# Reshaping a minibinder against TerB

The surface this binder covers is mostly helical, with greasy side chains set among charged ones and a loop alongside that carries a tryptophan. It belongs to the tellurite resistance protein TerB from Hungatella, and the sequence here may be one domain of it. All structures are models, and all effects on binding are predicted from them rather than measured.

Target sequence: MAVKDDYVMRMIKDMARVLARLILGKDDINYVLPEDEEFTVIDNLYKKLITMADAGQINEAENILLDELEDRSSEYFEMAASFYLHLNEYDDEFLDSHQYSREEINEGIEHLGKEFGVDLGGAEKWI

Starting binder, 83 residues: NEEVEEVVREVDELADELIDLISNGANEKEIIELLQKLEKLLRVIEELMEDEEDDEEDRELLRFARRKLIRLLKALIILARRQ

Predicted starting complex, target first:
Amino acid sequence: MAVKDDYVMRMIKDMARVLARLILGKDDINYVLPEDEEFTVIDNLYKKLITMADAGQINEAENILLDELEDRSSEYFEMAASFYLHLNEYDDEFLDSHQYSREEINEGIEHLGKEFGVDLGGAEKWI
Amino acid sequence: NEEVEEVVREVDELADELIDLISNGANEKEIIELLQKLEKLLRVIEELMEDEEDDEEDRELLRFARRKLIRLLKALIILARRQ
């Protein structure tokens, strides 16, 4: 793994932690599927999306996530951030072979934050 | 390049400081001090990016470091406004 790739992976993790604090008031993203309880709509969606991504349907899974973004709840944010962190654990070869990239994860988490009121992206200038 | 690697490391250290500030509650002095560190480091990064002798790998690392630093500045401003 190139030094640049390690840096981007860490940037995605650090930004998820920042967003968790600013949007949820939590130390980290801690979404897990319940073991002993009935799945919610969000739980069912998460399971579907990670199953699709694990099978290589990464872009399709992301499109579904973004289409369902009408639910602006904090629970939806936490699930969606967990989806991007799941993608961040794939190696670059897997991402590339399925027409995706680590930069798209980076852009996805940035967009997610913006949709929930924390815009950490934008212009490359700082005055 | 050793200078580029140091800058990347410093950005990561400042990210850890920001996360700690958010987690533990920050006073105005702590916010201002971190803002000053971020602004100084941004100027160092921008100066290094103007160096025509940097190879492609170093330039790309500096772009990512700058992007991360700007995100940290924006996060810190949001934190400051919530005070």
């Amino acid at each position: 793994m190139a030094v640049k790739d390690d840096y981007v992976m860490r940037m995605i993790k650090d930004m998820a932690r920042v967003l968790a604090r600013l949007i949820l008031g939590k130390d980290d993203i801690n979404y897990v599927l319940p073991e002993d309880e009935e799945f919610t709509v969000i739980d069912n969606l998460y399971k579907k999306l990670i199953t699709m991504a694990d099978a290589g349907q990464i872009n399709e899974a992301e499109n579904i996530l973004l289409d369902e973004l009408e639910d602006r709840s904090s629970e939806y944010f936490e699930m969606a951030a967990s989806f991007y962190l799941h993608l961040n654990e794939y190696d670059d070869e897997f991402l590339d072979s399925h027409q995706y990239s680590r930069e798209e994860i980076n852009e996805g988490i940035e967009h997610l934050g913006k949709e929930f009121g924390v815009d950490l992206g934008g212009a490359e200038k700082w005055i | 390049n050793e200078e580029v690697e140091e800058v990347v490391r410093e950005v990561d250290e400042l990210a850890d400081e920001l996360i700690d500030l958010i987690s533990n509650g920050a006073n105005e002095k702590e916010i201002i001090e971190l803002l000053q560190k971020l602004e100084k480091l941004l100027r160092v990064i921008e100066e290094l990016m103007e160096d025509e002798e940097d190879d492609e790998e170093d330039r790309e690392l500096l772009r990512f470091a700058r992007r991360k630093l700007i995100r940290l500045l924006k996060a810190l401003i949001i934190l400051a406004r919530r005070q």

Each variant is made from the best design so far, called the parent, and compared with it. Swaps are always in the binder.

## 1. What do S23R, R71V and L72I do together?

The variant is predicted to bind far worse. In the parent, Ser23 hydrogen-bonds to target Arg21, Arg71 reaches target Met15, Asn106, Glu110 and Leu120, and Leu72 only grazes that methionine. The variant cannot be placed reliably on the target, so no single swap can be blamed.

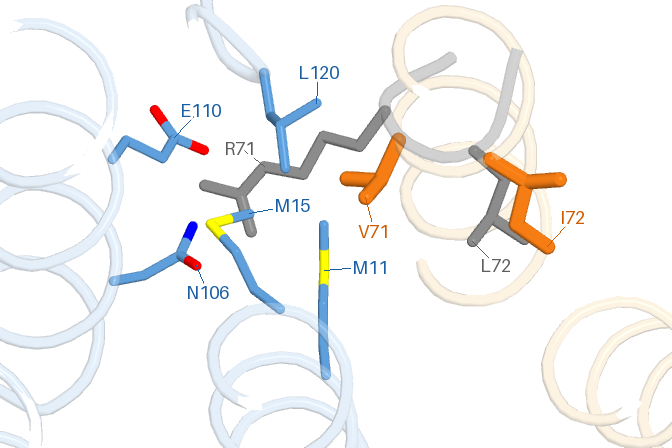
R71V and L72I near target Met15, Asn106 and Glu110, with old side chains gray, new ones orange and target residues blue. Here and below, any dashes link polar atoms that lie close in one sampled model; the text counts only contacts that most of the models share.

## 2. How does the binder take D16K, R71W and I78E?

Predicted binding is about the same, and the parent stays. Lys16 loses the aspartate's salt bridge to target Arg10, while position 78 remains marginal. Trp71 gives up arginine's polar bonds and lies against target Asp14, Met15, Val18 and Leu120. Its broad ring may offset the losses.

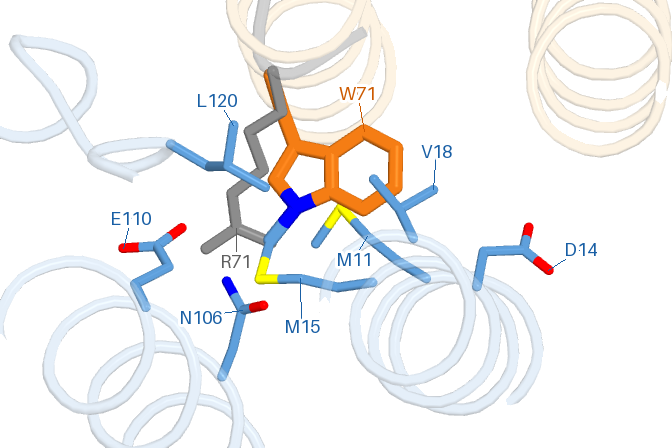
R71W among target Asp14, Met15, Val18 and Leu120.

## 3. What comes of V11L, S23T and F64N?

The set is predicted to be harmful. The parent's Phe64 rests on target Lys4, Tyr7 and Val8, whereas the smaller, polar Asn64 keeps only the tyrosine. Thr23 loses serine's hydrogen bonds to target Arg21, and Leu11 stays peripheral. Either loss could explain the drop.

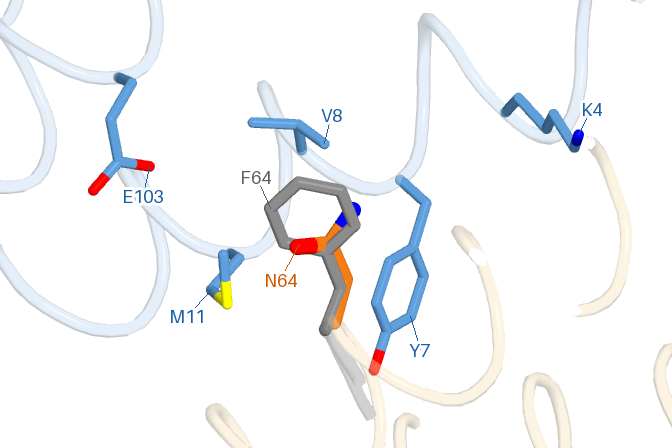
F64N beside target Lys4, Tyr7 and Val8.

## 4. What happens with R67N, L73F and A75G?

This variant is predicted to bind much worse. In the parent, Arg67 pairs with target Glu103 and Glu110, Leu73 meets target Trp126, and Ala75 makes little contact. No dependable complex emerges, but asparagine lacks the charge for those salt bridges, and glycine may loosen helix 3.

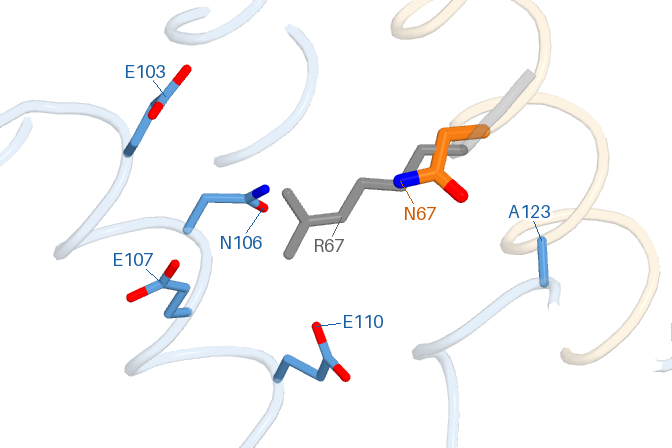
R67N near target Glu103 and Glu110.

## 5. How do N24G, E60I and K74L fare?

Together they are predicted to be harmful. Binder position 24 stays off the interface, and Ile60 touches target Lys4 as the glutamate did. Leu74 keeps target Leu120 but loses lysine's contact with Trp126 and its hydrogen bond to the Gly121 backbone. Binder Asp12 and Asp16 also lose contacts with target Arg10, so the cost may be spread out.

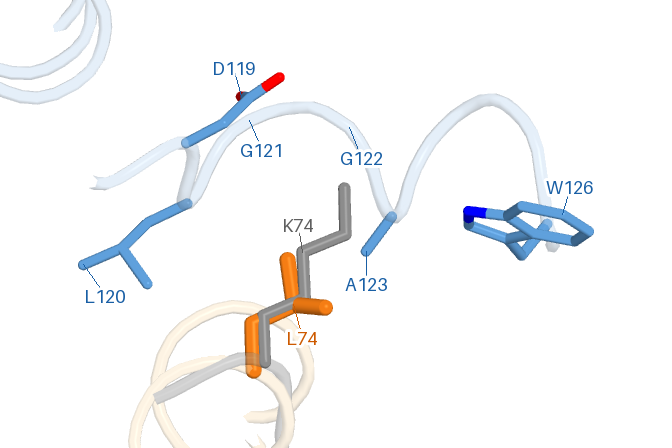
K74L beside target Leu120, Gly121 and Trp126.

## 6. What is the effect of E60Q, F64R and I70R?

The binder is predicted to bind far worse, and its placement becomes uncertain. The parent's Glu60 touches target Lys4, while Phe64 and Ile70 lie on the rings of target Tyr7 and Trp126, respectively. Putting charges at two greasy contacts is a plausible cause.

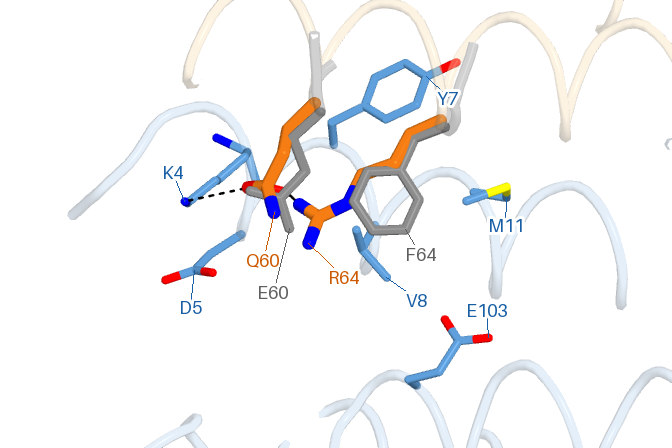
F64R and E60Q near target Lys4, Tyr7 and Val8.

## 7. Where do I19V, S23Q and R82I lead?

They are predicted to be very harmful. The parent's Ile19 covers target Arg17 and Val18, Ser23 bonds to target Arg21, and Arg82 bonds to the backbone of target Leu22. All three swaps disturb the hold on one target helix, though the model is too uncertain to show what survives.

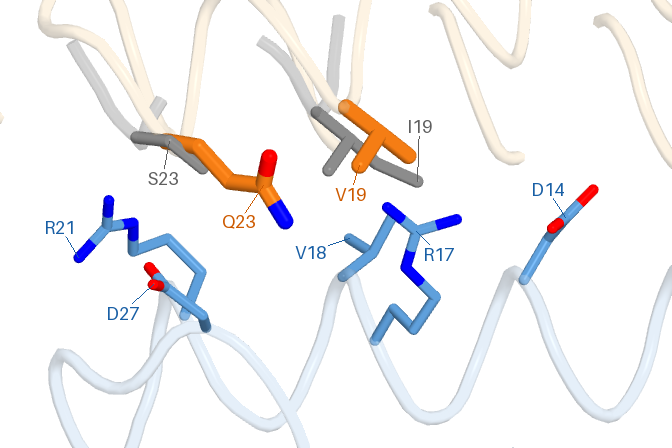
S23Q and I19V near target Arg17, Val18 and Arg21.

## 8. What does L72A do alone?

It is predicted to be harmless, but brings no gain and is not kept. Binder Leu72 only brushes target Met15, and alanine makes no lasting contact. A few contacts shift elsewhere, but there is apparently little to lose here.

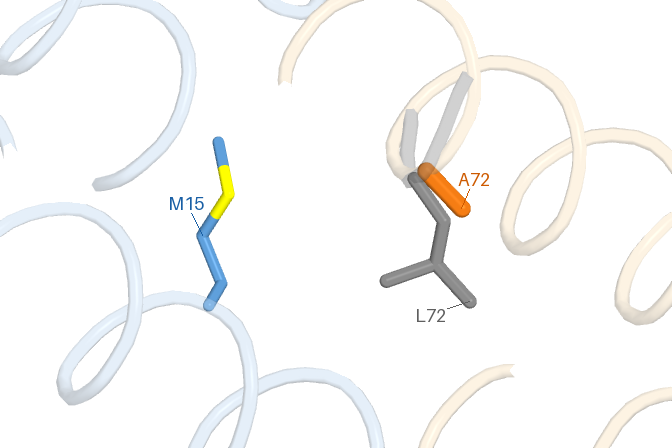
L72A beside target Met15.

## 9. How do I19K, I22Y and E60Y play out?

The variant is predicted to bind much worse, with no trustworthy bound arrangement. The parent's Ile19 and Ile22 lie along target Arg17, Val18 and Arg21, and Glu60 meets target Lys4. Lysine may be repelled by the arginines, and Tyr22 may crowd its site.

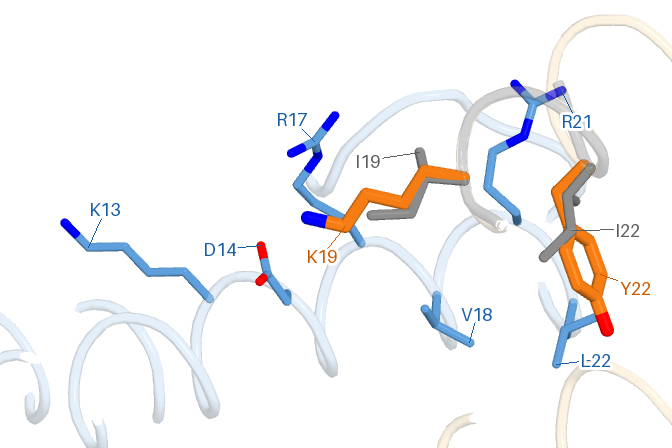
I19K and I22Y laid onto the parent's pose, near target Arg17, Val18 and Arg21.

## 10. What changes with R82Y?

This swap is predicted to be harmful. Binder Arg82 leans on target Leu22 and hydrogen-bonds to its backbone, while Tyr82 finds no stable partner. The rigid ring probably cannot follow the path of the long, flexible arginine.

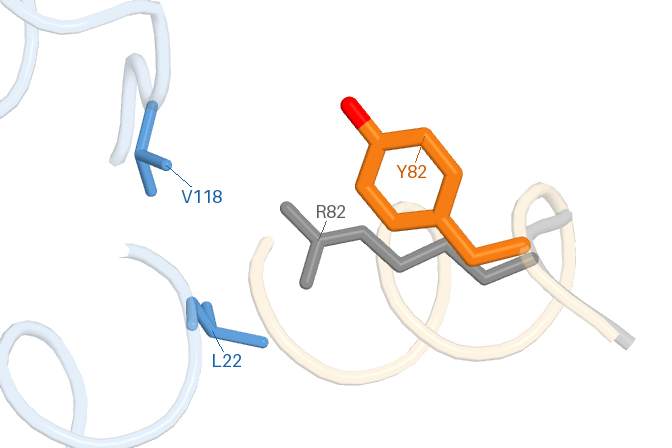
R82Y near target Leu22 and Val118.

## 11. What about I22K?

On its own, it is predicted to be very harmful. Binder Ile22 nestles against target Arg21 and makes a backbone hydrogen bond to it. The lysine variant has no convincing docked position, perhaps because it replaces a compact greasy contact with a positive charge beside that arginine.

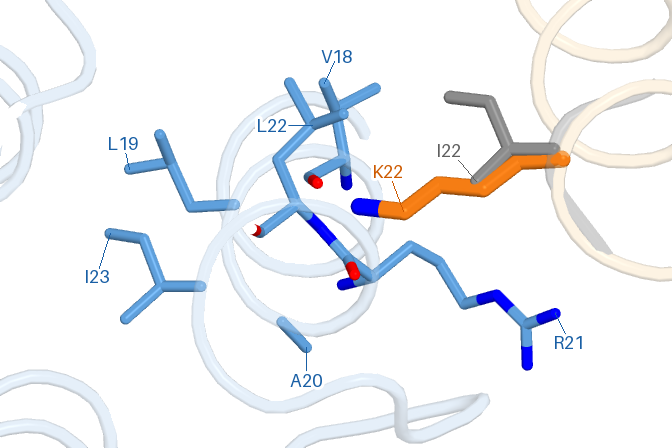
I22K laid onto the parent's pose, near target Arg21 and Leu22.

## 12. What follows from E5P, L35Y and E60I?

The variant is predicted to bind better and becomes the parent, with all three swaps. Tyr35 reaches target Trp126, which the leucine did not. Binder position 5 remains out of contact, and position 60 still touches target Lys4. The aromatic pairing is a likely contributor, but it is not isolated, and binder Arg67 and Arg71 also gain contact with target Met11.

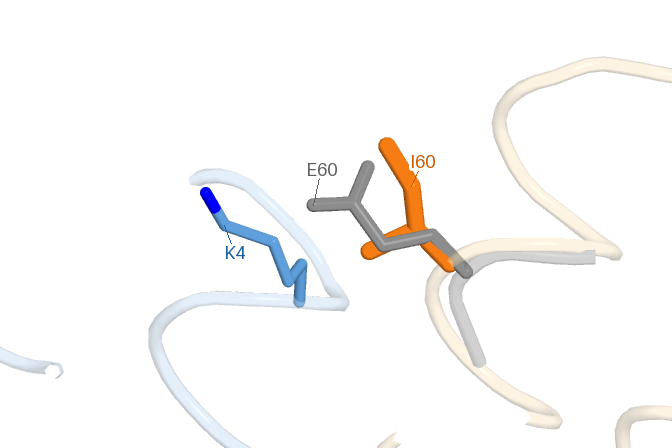
E60I beside target Lys4.

## 13. How does R67K compare?

It is predicted to be neutral, so arginine stays. Binder Lys67 keeps the contact with target Met11 and the salt bridge to Glu110, losing the one to Glu103. A positive charge that reaches target Glu110 may be enough.

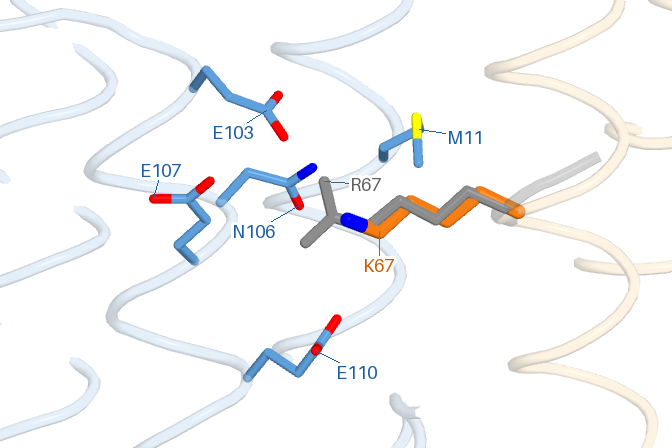
R67K near target Met11, Glu103 and Glu110.

## 14. What does K74N do?

The variant is predicted to bind about as well as the parent, which is retained. Asn74 still touches target Leu120 and hydrogen-bonds to its backbone instead of Gly121's, though it loses target Trp126. Unlike the leucine in variant 5, asparagine preserves a bond to this loop, which may be why it is tolerated.

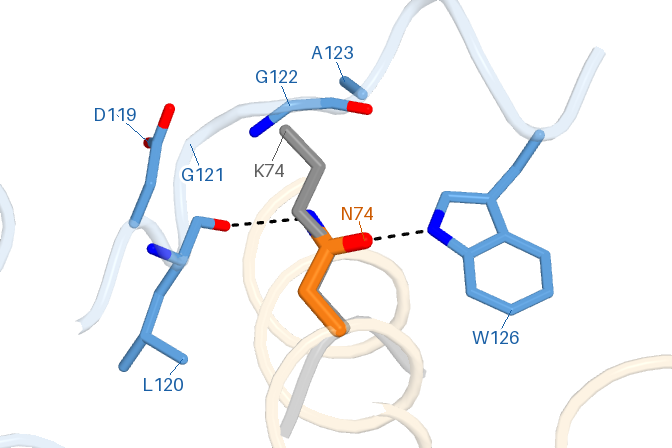
K74N beside target Leu120, Gly121 and Trp126.

## 15. How does I70Y turn out?

The swap is predicted to be harmful. Binder Ile70 sits against target Trp126, but Tyr70 meets target Ala123 instead. The larger ring seems not to fit the isoleucine's place beside the tryptophan.

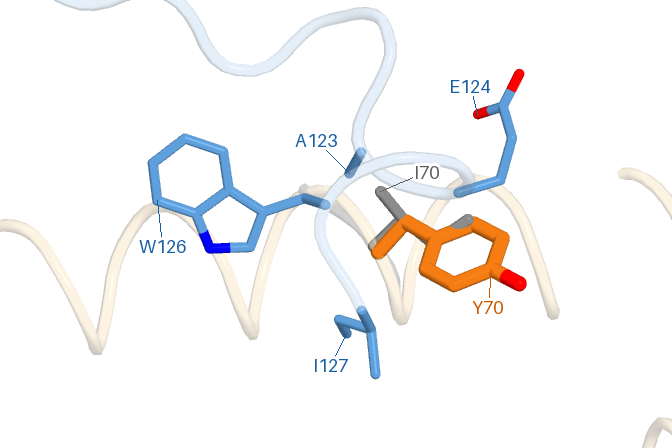
I70Y near target Ala123 and Trp126.

## 16. What is the effect of R71G?

It is predicted to be helpful and is carried forward. Binder Arg71 lay against target Met11, Met15 and Leu120 and bonded to Asn106 and Glu110, whereas glycine hardly reaches the target. Those losses do not explain a gain.

Removing bulk may let the binder settle differently: its Phe64 now meets target Glu103, and a side-chain hydrogen bond from Ser23 replaces the backbone bonds to target Arg21. Valine and tryptophan were tried here only alongside other swaps, so they establish no rule about size.

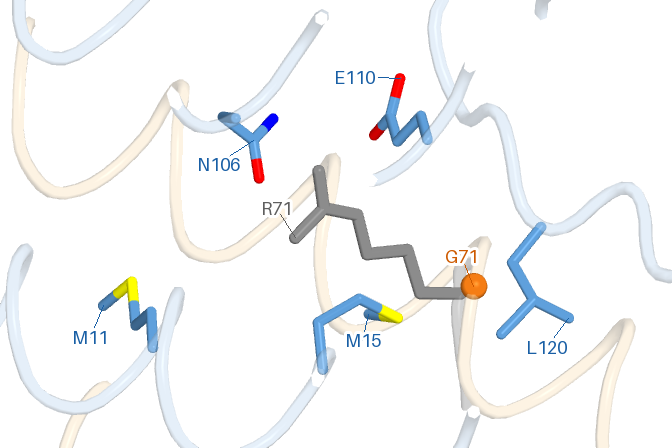
R71G among target Met15, Asn106, Glu110 and Leu120.

## 17. What happens with K68F?

The variant is predicted to bind better, and the swap is kept. Binder Lys68 touched target Met11 and formed a salt bridge with Asp14. Phe68 gives up the bridge, still touches both residues and adds target Met15. Flexible, greasy methionines suit an aromatic ring, which may outweigh the lost charge pair. Elsewhere, binder Tyr35 gains a hydrogen bond to target Trp126, and binder Glu57 a salt bridge to target Lys4.

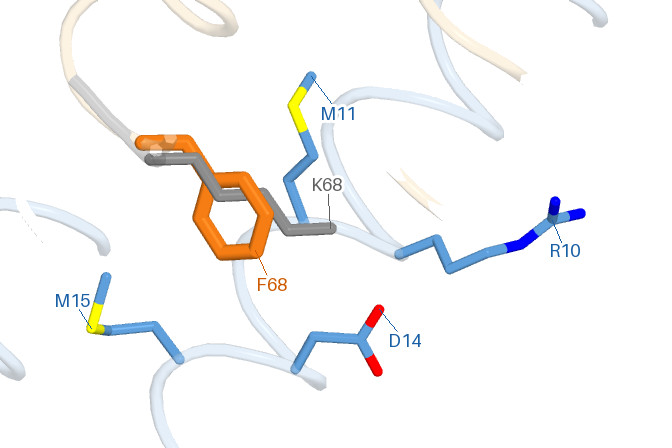
K68F beside target Met11, Asp14 and Met15.

## Which design comes out on top?

Variant 17, carrying E5P, L35Y, E60I, K68F and R71G, is predicted to bind far better than the start, with a confidently modelled interface.

Final sequence: NEEVPEVVREVDELADELIDLISNGANEKEIIELYQKLEKLLRVIEELMEDEEDDEEDRILLRFARRFLIGLLKALIILARRQ

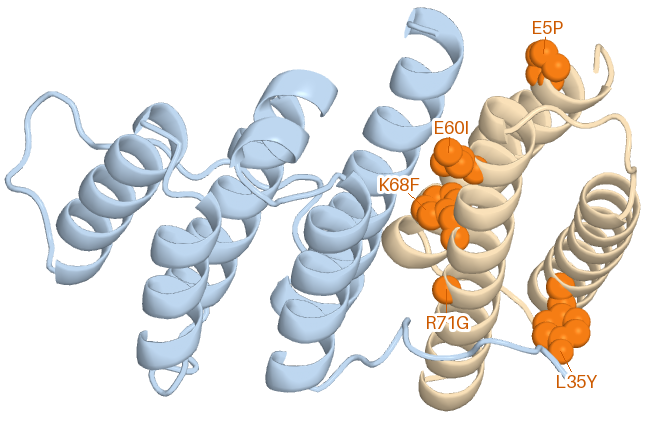
The final complex, with the target pale blue, the binder pale orange and side chains that differ from the start as orange spheres.

## What does this target want from a binder?

The predictions favor hydrophobic contacts along binder helix 3: Phe68 on target Met11 and Met15, Phe64 against target Val8, and glycine over arginine at 71. Target Trp126 is best surrounded by the binder's aliphatic Leu42, Ile70, Leu73 and Ile77, with Tyr35 adding a ring and a hydrogen bond. On binder helix 1, they favor greasy Ile19 and Ile22 and small, polar Ser23 along the target's Arg17 to Leu22.

Around these contacts, the models favor a positive charge at binder position 67 for target Glu110, a hydrogen-bond donor at 74 for the target's loop, and arginine at 82. They argue against lysine at binder position 22 and tyrosine at 70 or 82. Less firmly, since the swaps came in groups, they also disfavor polar or charged replacements for Ile19, Phe64 and Ile70.